Designing a nanobody against an MmcQ family protein

Target, an MmcQ family protein from Kingella kingae: MAGTTHRPTIWCIARIFVDKIPTYAVYRHSSNRKWFAIVMQIAGTQIGLDDVDNLAVVNVKLLPEWITQLSGQHGFAPAYHMNKKHWLSVRLDNTLPSSQIVDLLKTGFEQTR

Starting binder, a nanobody (VHH) of 120 residues: QLQLQESGPGLVKPSETLSLTCTVSGGSVSSSYAIDSWIRQPPGKGLEWIGHILFGEYTNYNPSLKNRVTISVDTSKNQFSLKLSSVTAADTAVYYCAREENGDDYKYSRGQGTLVTVSS

Modelled complex:
């Protein structure tokens, strides 16, 4: 770390696609501590998947128009635990390319404060 | 309004288990938008995160303490608790319970703290 006292929080979450996906983790804006992403392991039944015992998801904070656009598309589910107006669950089980998920995380991070 | 209050013994003998309880009022310990945490501040030192529980269910612990820490929830009493086993003088600190809530806005609440002294 070349003299910087903190890294952007988005750097930390992008590492889940290089390293091991954590059992759970909360990602916050450093400026105001608001949550923008929550990685967790859930039972598949909690998002309507009867034949999946356990999977990783990330709840992503997004503007409502993004949630409206993405809802119902493969790889997305109504937010688990979080307010469905502002959050969407994204599967981390290779249903979606990791580059697509990283781009969505960056979009949510930049647009929701 | 949400309030957090620590309770438990202020004096614990070395090698015994430190046990504290946080009583939550104005909210639920199993809230789907809250993280409940234990933190401590040893005399003359900074704050140290002990661990937390998410949604009343998912726990994470400070790696330097994880083999001695248990955080649990009692929904019937609306409390969450800390057990820290095998204490030494290094565990003397002011202990705080805290809650982060991520509703429409971020909200942080912390108890007033309770001093726990580890001493013979």
């Amino acid at each position: 770390m070349a003299g910087t006292t903190h890294r952007p929080t988005i750097w930390c979450i992008a590492r889940i696609f290089v390293d091991k996906i954590p059992t759970y983790a909360v990602y916050r804006h450093s400026s105001n501590r608001k949550w923008f992403a929550i990685v967790m392991q859930i039972a598949g039944t909690q998002i309507g998947l009867d034949d999946v015992d356990n999977l990783a998801v990330v709840n992503v904070k997004l503007l409502p128009e993004w949630i409206t656009q993405l809802s119902g598309q493969h790889g997305f589910a109504p937010a688990y635990h979080m307010n469905k107006k502002h959050w969407l669950s994204v599967r981390l089980d290779n249903t979606l390319p990791s580059s697509q998920i990283v781009d969505l995380l960056k979009t949510g991070f930049e647009q929701t404060r | 309004q949400l309030q957090l209050q620590e309770s438990g013994p202020g004096l614990v003998k070395p090698s015994e288990t430190l046990s504290l309880t946080c009583t939550v009022s104005g909210g639920s310990v199993s809230s789907s938008y809250a993280i409940d945490s234990w933190i401590r501040q040893p005399p003359g030192k900074g704050l140290e995160w002990i661990g937390h529980i998410l949604f009343g269910e998912y726990t994470n612990y400070n790696p330097s303490l994880k083999n001695r820490v248990t955080i649990s929830v009692d929904t019937s009493k609306n409390q969450f608790s800390l057990k820290l086993s095998s204490v030494t003088a290094a565990d003397t600190a002011v202990y705080y319970c805290a809650r982060e809530e991520n509703g429409d806005d971020y909200k942080y609440s912390r108890g007033q703290g309770t001093l726990v002294t580890v001493s013979s």

The site on the target combines strand residues (Val26, Arg28, Ile38, Met40, Gln41 and Ile42) with loop residues (Ala2 to Thr5, Tyr24, Arg33 to Trp35, and Tyr80 to Met82). It offers aromatic and aliphatic surface alongside several positive charges. At the start, the binder's CDR1 meets target Val26, Trp35 and His81, its CDR2 spans Tyr24, Met40, Gln41, His81 and Met82, and its CDR3 faces Arg28 and the stretch from Arg33 to Trp35.

All structures and changes in binding described here are computed predictions rather than measurements. Residues are numbered sequentially along each chain, not by an antibody scheme. Each trial is compared with the parent, meaning the best design up to that point.

1. What does I35M do in CDR1, where the binder's Ile35 rests against target Val26 and Trp35? Prediction: The substitution boosts binding, and this design becomes the parent. Met35 touches the same residues. Elsewhere, binder His52 trades its contacts with the side chain of target Tyr24 for a hydrogen bond to that residue's backbone, binder Tyr58 gains a hydrogen bond to target Tyr80, and binder Ser32 loses its bond to the backbone of target His81. The longer, unbranched methionine may fit this hydrophobic patch more comfortably.

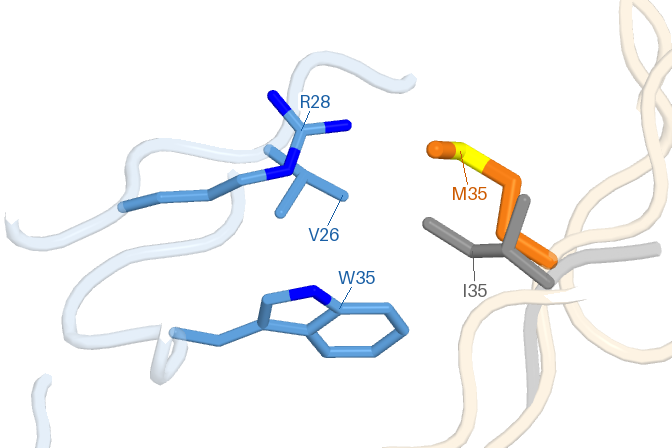
I35M beside target Val26, Arg28 and Trp35, with the old side chain in gray, the new one in orange and target residues in blue. The close-ups each come from a single predicted structure, whose polar contacts are dashed; the discussion ignores those that don't recur across predictions.

2. Binder Tyr33 in CDR1 lies against target Met82 and Asn83, and binder Phe55 in CDR2 against Met40, His81 and Met82. How does Y33Q/F55Q fare? Prediction: Binding is expected to diminish sharply, and the parent is kept. The binder can no longer be placed reliably on the target, so there are no new contacts to inspect. Exchanging aromatic rings for polar amides plausibly removes hydrophobic packing around target Met82, but the trial cannot assign the loss to either substitution.

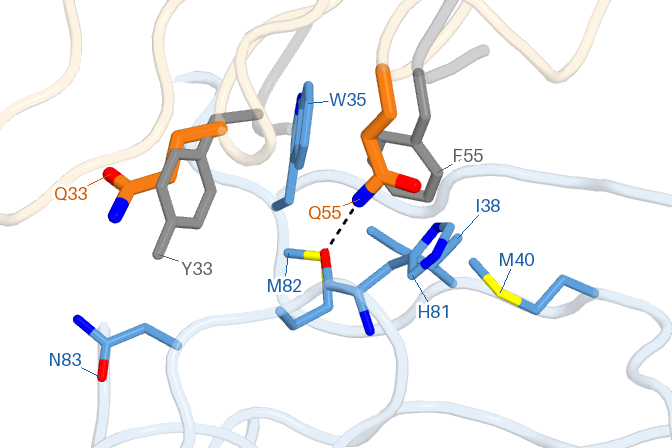
Y33Q/F55Q with target Trp35, Ile38, Met40, His81, Met82 and Asn83.

3. What follows from D105E, given that the binder's Asp105 in CDR3 has no lasting contact with the target? Prediction: Binding is essentially unchanged, and the parent stays. Glu105 does not settle against the target either. The substitution keeps the negative charge and adds a methylene group, which probably matters little at a position outside the interface.

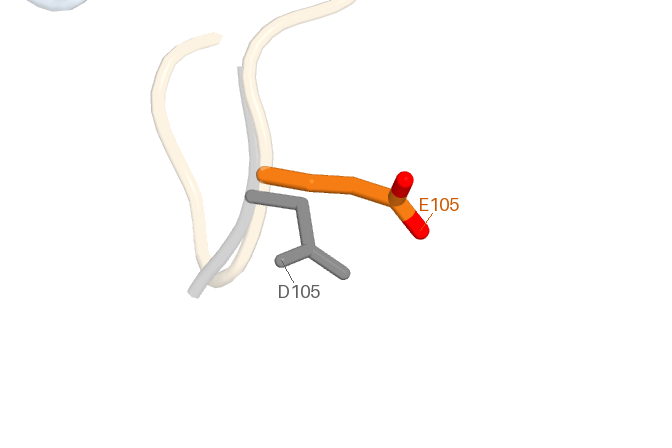
D105E, with no target residue near enough to be drawn.

4. How does Y33S/D105E compare, with binder Tyr33 touching target Met82 and Asn83 and binder Asp105 making no stable contact? Prediction: The pair is predicted to boost binding, and both substitutions are carried forward. Ser33 only grazes target Trp35, and Glu105 remains unengaged. Binder His52 returns from the backbone of target Tyr24 to its side chain, binder Leu54 reaches target Ile38, and binder Tyr58 loses its hydrogen bond to target Tyr80. Since D105E alone makes little difference, Y33S is the likelier cause. Removing the bulky ring may let the neighboring CDR2 seat better.

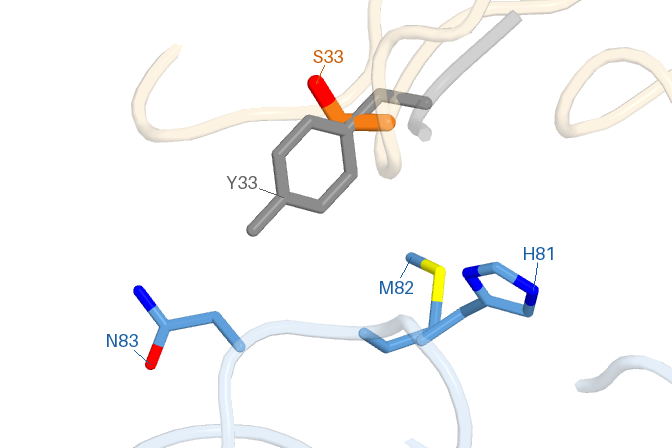
Y33S near target His81, Met82 and Asn83.

5. The binder's Ser32 in CDR1 sits against target His81. What is the effect of S32G? Prediction: Modelled binding gets a boost, and Gly32 joins the parent. The glycine makes only light contact with target His81 and Met82. In CDR3, binder Asp104 gains a hydrogen bond to target His86, while binder Glu100 loses its bond to target Trp35. Glycine has no side chain and permits unusual backbone angles, so the benefit may come from giving CDR1 room to settle beside His81.

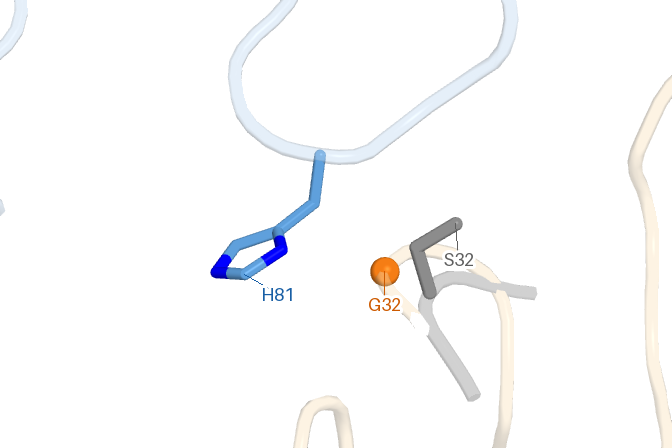
S32G next to target His81.

6. What happens with M35I, which restores the starting residue where binder Met35 now contacts target Val26 and Trp35? Prediction: The reversal is predicted to diminish binding, so Met35 stays. Ile35 keeps Trp35 but misses Val26. Binder Glu57 loses a hydrogen bond to target Tyr80, and CDR3 rearranges its contacts around target Lys34, Trp35 and His86. Methionine has now outperformed isoleucine in two backgrounds, suggesting that reach and flexibility matter here as well as hydrophobicity.

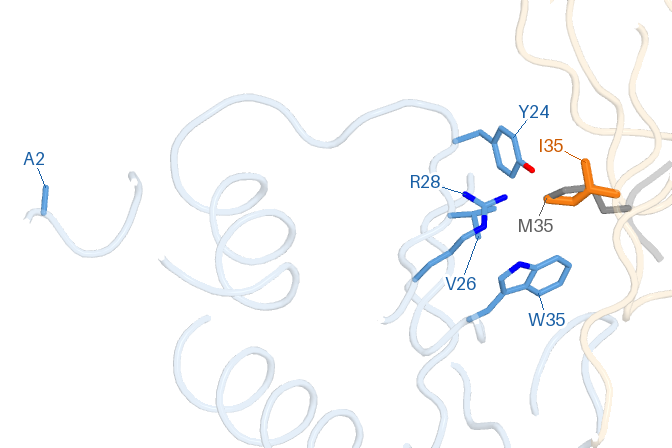
M35I with target Ala2, Tyr24, Val26, Arg28 and Trp35.

7. In CDR3, the binder's Glu100 forms a salt bridge with target Arg28. What does E100I bring? Prediction: It greatly diminishes binding and is set aside. No dependable arrangement of the complex emerges. Isoleucine cannot pair with the positive guanidinium group of arginine, so the likely cost is the loss of a charge pair that helps position CDR3.

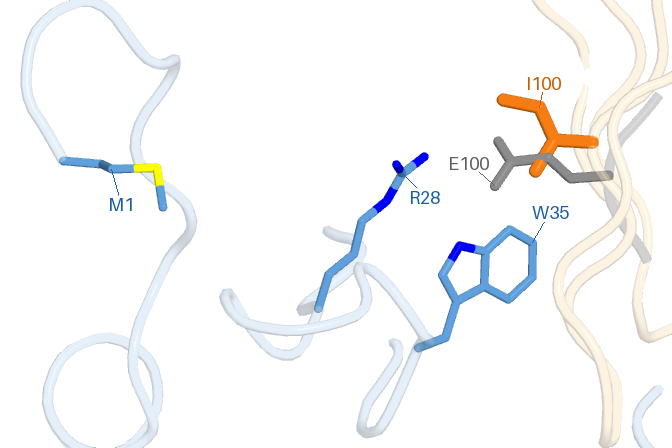
E100I beside target Met1, Arg28 and Trp35.

8. Binder Tyr58 in CDR2 lies against target Tyr24, Met40 and Tyr80 and forms a hydrogen bond to the backbone of Gln41. How does the design respond to Y58A? Prediction: Computed binding diminishes steeply, and the parent keeps its tyrosine. Ala58 touches only Tyr24, and the binder shifts on the target. Binder Met35 loses target Val26, although binder Glu57, Glu100 and Tyr106 gain contacts with target His81, Trp35 and Arg33, respectively. The tyrosine appears to be an anchor, supplying a broad ring and a hydroxyl that a methyl group cannot replace.

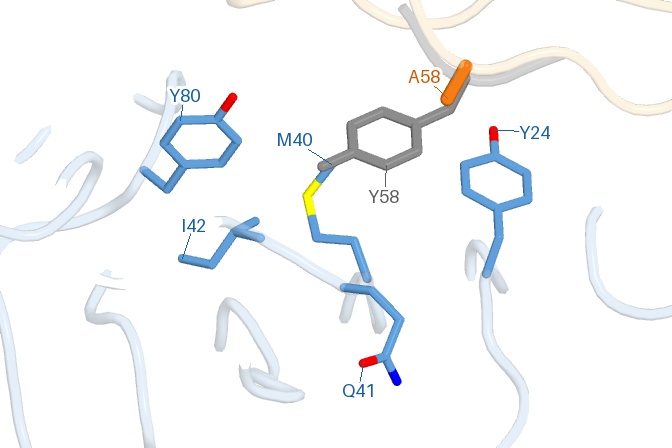
Y58A among target Tyr24, Met40, Gln41, Ile42 and Tyr80.

9. What comes of F55Y/E57V in CDR2, where binder Phe55 covers target Met40, His81 and Met82 and binder Glu57 accepts a hydrogen bond from target Tyr80? Prediction: Together they are expected to diminish binding, and neither is kept. Tyr55 retains the phenylalanine's partners and adds Tyr80, whereas Val57 has no lasting contact. The lost hydrogen bond could be responsible, as could placing a hydroxyl in a largely nonpolar patch. The two effects cannot be separated here.

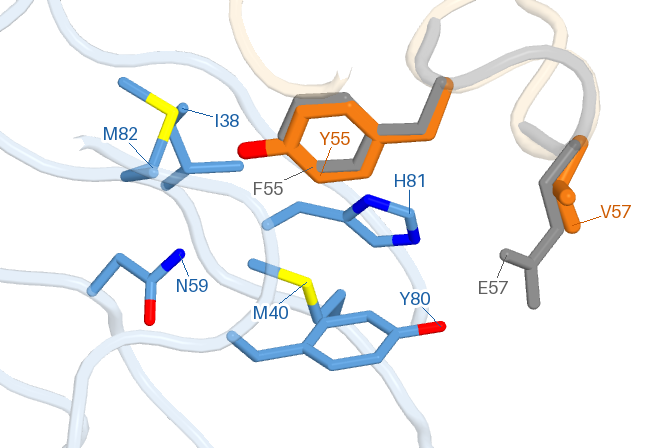
F55Y/E57V with target Ile38, Met40, Asn59, Tyr80, His81 and Met82.

10. The binder's Asn102 in CDR3 leans on target Trp35 and forms a hydrogen bond to its backbone. What does N102W do? Prediction: Binding stays about level, and the parent is retained. Trp102 preserves that bond and spreads across target Lys34, Trp35, Lys61, Met82 and Trp87. Binder Tyr106 gains contact with target Trp35 as binder Leu54 loses it. The cost of accommodating the large ring may offset its added packing, so a wider footprint need not improve predicted binding.

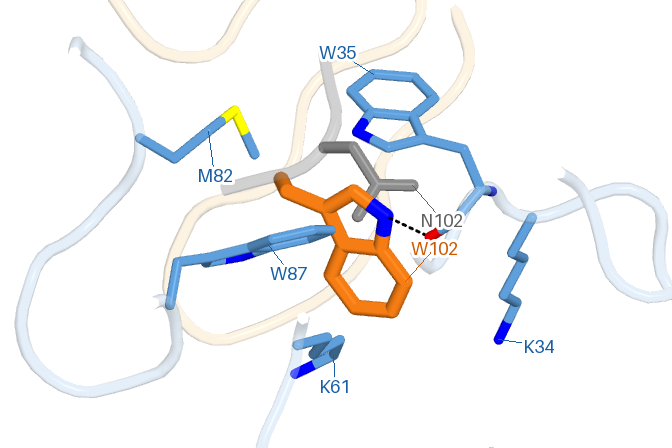
N102W with target Lys34, Trp35, Lys61, Met82 and Trp87.

11. How does E100D fare at the salt bridge between binder Glu100 and target Arg28? Prediction: Binding is predicted to diminish greatly, so Glu100 remains. Asp100 still pairs with Arg28, but the binder sits differently. Its framework Trp49 meets target Thr5, its Tyr106 moves from target Lys34 to Arg33, and its Asp104 exchanges a hydrogen bond to target His86 for a backbone bond to Lys34. The shorter aspartate may keep the bridge only by pulling the binder out of position. Taken with E100I, this suggests that both charge and length matter.

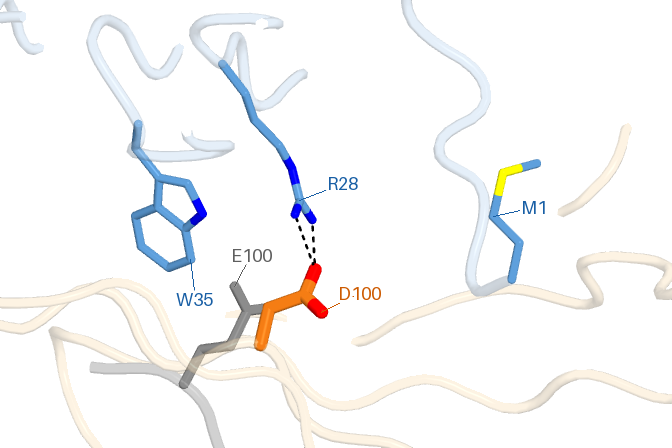
E100D near target Met1, Arg28 and Trp35.

12. Binder Gly32 just brushes target His81 and Met82. What is the result of G32K? Prediction: The lysine severely diminishes modelled binding and is not adopted. The binder has no well-defined placement on the target, so contacts offer no explanation. A long, charged side chain may be hard to accommodate beside His81, and the loop also gives up the flexibility of glycine.

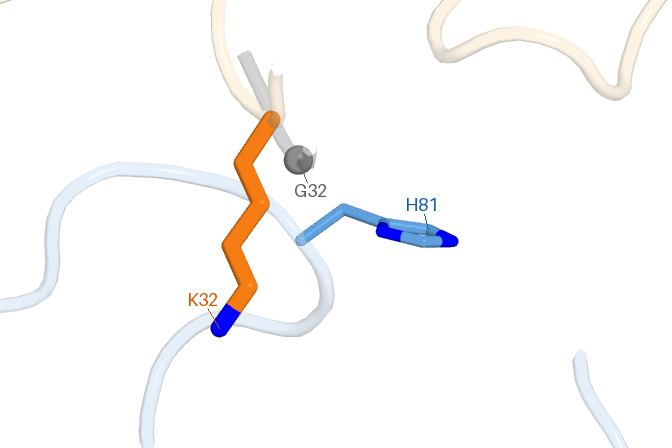
G32K beside target His81.

13. What does E57H do where the binder's Glu57 is hydrogen-bonded to target Tyr80? Prediction: Expected binding diminishes by a wide margin, and the parent stands. His57 finds no stable partner, and its neighbor, binder Tyr58, loses contact with Tyr80. The design containing Val57 also lacks the hydrogen bond yet suffers less, so the imidazole ring may do additional harm by disturbing Tyr58.

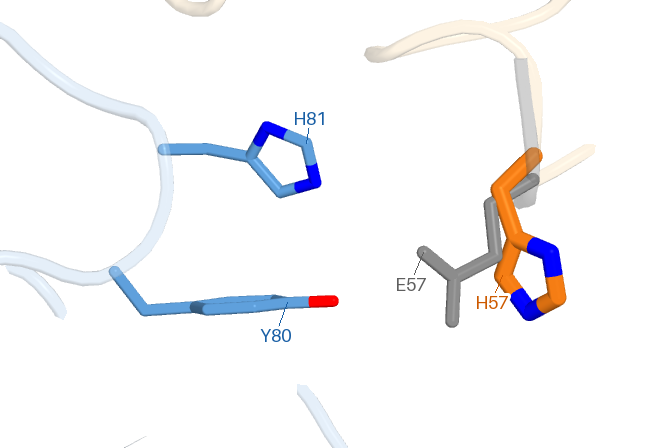
E57H with target Tyr80 and His81.

14. Starting from the same bond between binder Glu57 and target Tyr80, how does E57R compare? Prediction: Arginine is predicted to diminish binding, and glutamate is kept. Arg57 still forms a hydrogen bond to Tyr80. Binder Tyr106 gains contact with target Arg33, and binder Asp104 loses its bond to target His86. A hydrogen bond alone therefore seems insufficient at position 57, and the negative charge or shape of glutamate probably contributes too.

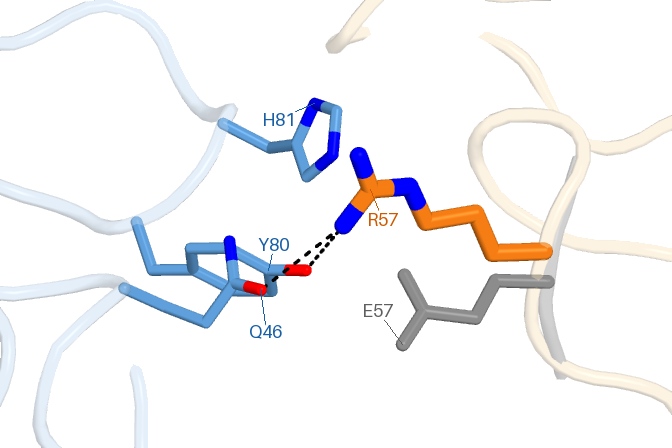
E57R with target Gln46, Tyr80 and His81.

15. What follows from G32L, at the binder glycine that lightly touches target His81 and Met82? Prediction: Binding diminishes, and Gly32 stays in the parent. Leu32 does rest against His81, but that contact brings no net benefit. Serine, lysine and leucine all fare worse than glycine despite their different chemistry, which points to a need for space or backbone freedom.

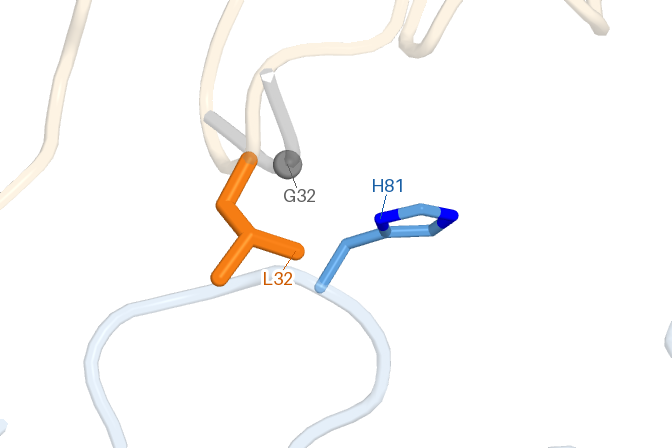
G32L next to target His81.

16. The binder's Lys107 in CDR3 makes no persistent contact with the target. What is the effect of K107S? Prediction: Computed binding holds roughly steady, and the substitution is not carried forward. Ser107 is likewise unengaged. Neither the length nor the charge of this side chain appears to matter much, as is reasonable for a position away from the target.

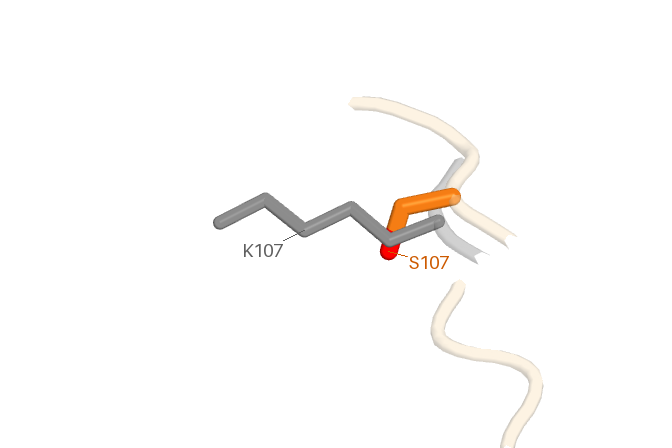
K107S, with no target residue within drawing range.

17. How does Y106R fare in CDR3, where binder Tyr106 lies along target Lys34? Prediction: It is predicted to boost binding, and the design becomes the parent. Arg106 has no stable target contact of its own. Binder Glu100 regains its hydrogen bond to target Trp35, and binder Gly103 forms a backbone-to-backbone bond with that residue. Meanwhile, binder Asn102 releases Trp35 and binder Asp104 releases target His86. The gain is probably indirect, arising from a CDR3 conformation that suits Trp35 better.

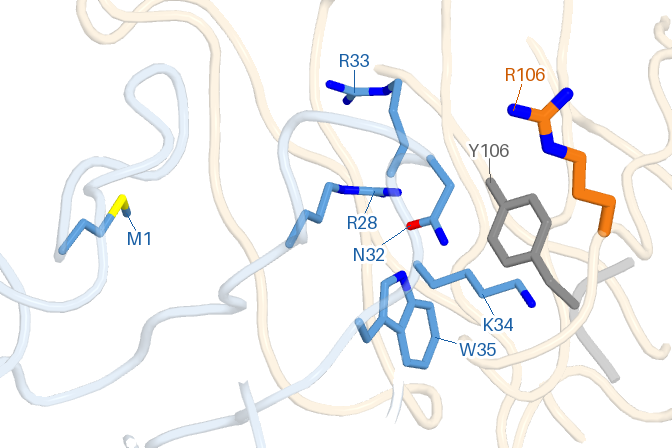
Y106R with target Met1, Arg28, Asn32, Arg33, Lys34 and Trp35.

18. Binder Asp104 in CDR3 now makes only glancing contact with target Lys34. What does D104N do? Prediction: Modelled binding diminishes, and Asp104 is retained. The backbone of Asn104 forms a hydrogen bond to Lys34, and binder Asn102 engages target Lys34 and Trp35. However, binder Gly32 and Glu100 lose their hydrogen bonds to target His81 and Trp35, respectively, and binder Ser33 leaves target Met82. Removing the charge may weaken attraction to the nearby target lysines and alter how both loops sit.

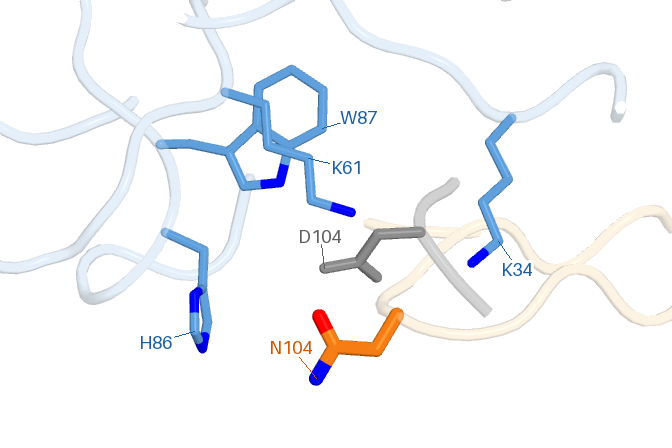
D104N near target Lys34, Lys61, His86 and Trp87.

The best design overall comes from trial 17 and carries S32G/Y33S/I35M/D105E/Y106R. It is predicted to bind far better than the starting nanobody, and its interface is modelled with confidence.

Final sequence: QLQLQESGPGLVKPSETLSLTCTVSGGSVSSGSAMDSWIRQPPGKGLEWIGHILFGEYTNYNPSLKNRVTISVDTSKNQFSLKLSSVTAADTAVYYCAREENGDERKYSRGQGTLVTVSS

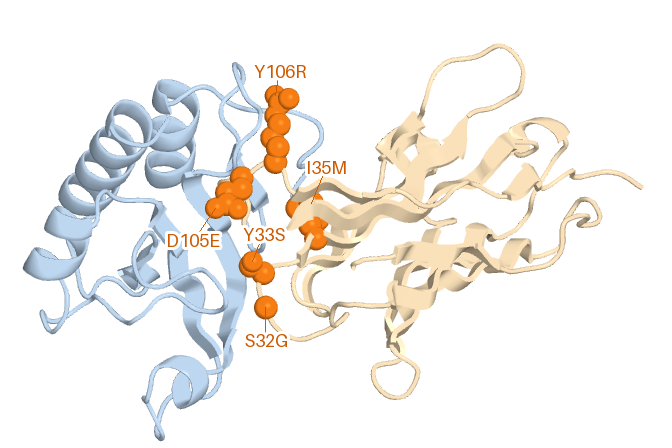
The whole final complex, with the target in pale blue, the binder in pale orange and side chains that differ from the start as orange spheres.

The predictions favor a binder anchored by Tyr58 and Glu100. Tyr58 sets its ring against target Tyr24, Met40 and Tyr80 and bonds to the Gln41 backbone. Glu100 supplies a negative charge at a suitable length for target Arg28 and also bonds to Trp35. Glutamate is the preferred residue among those tried at binder position 57, facing target Tyr80, and methionine is preferred to isoleucine at position 35, over target Val26 and Trp35. Binder Phe55, against target His81 and Met82, is reasonable to keep, although it is never changed alone. Binder Trp49, His52, Leu54, Asn60 and Gly103 also line the interface but remain untested.

Around these anchors, the predictions favor small residues in CDR1, with glycine at 32 and probably serine at 33. They also favor keeping aspartate at 104 and placing arginine at 106, apparently for their influence on how CDR3 sits. Binder positions 102, 105 and 107 tolerate the substitutions tried without clear gain. The changes to avoid are adding a side chain at 32, replacing the acid at 57, removing the ring at 58, and shortening or neutralizing the glutamate at 100.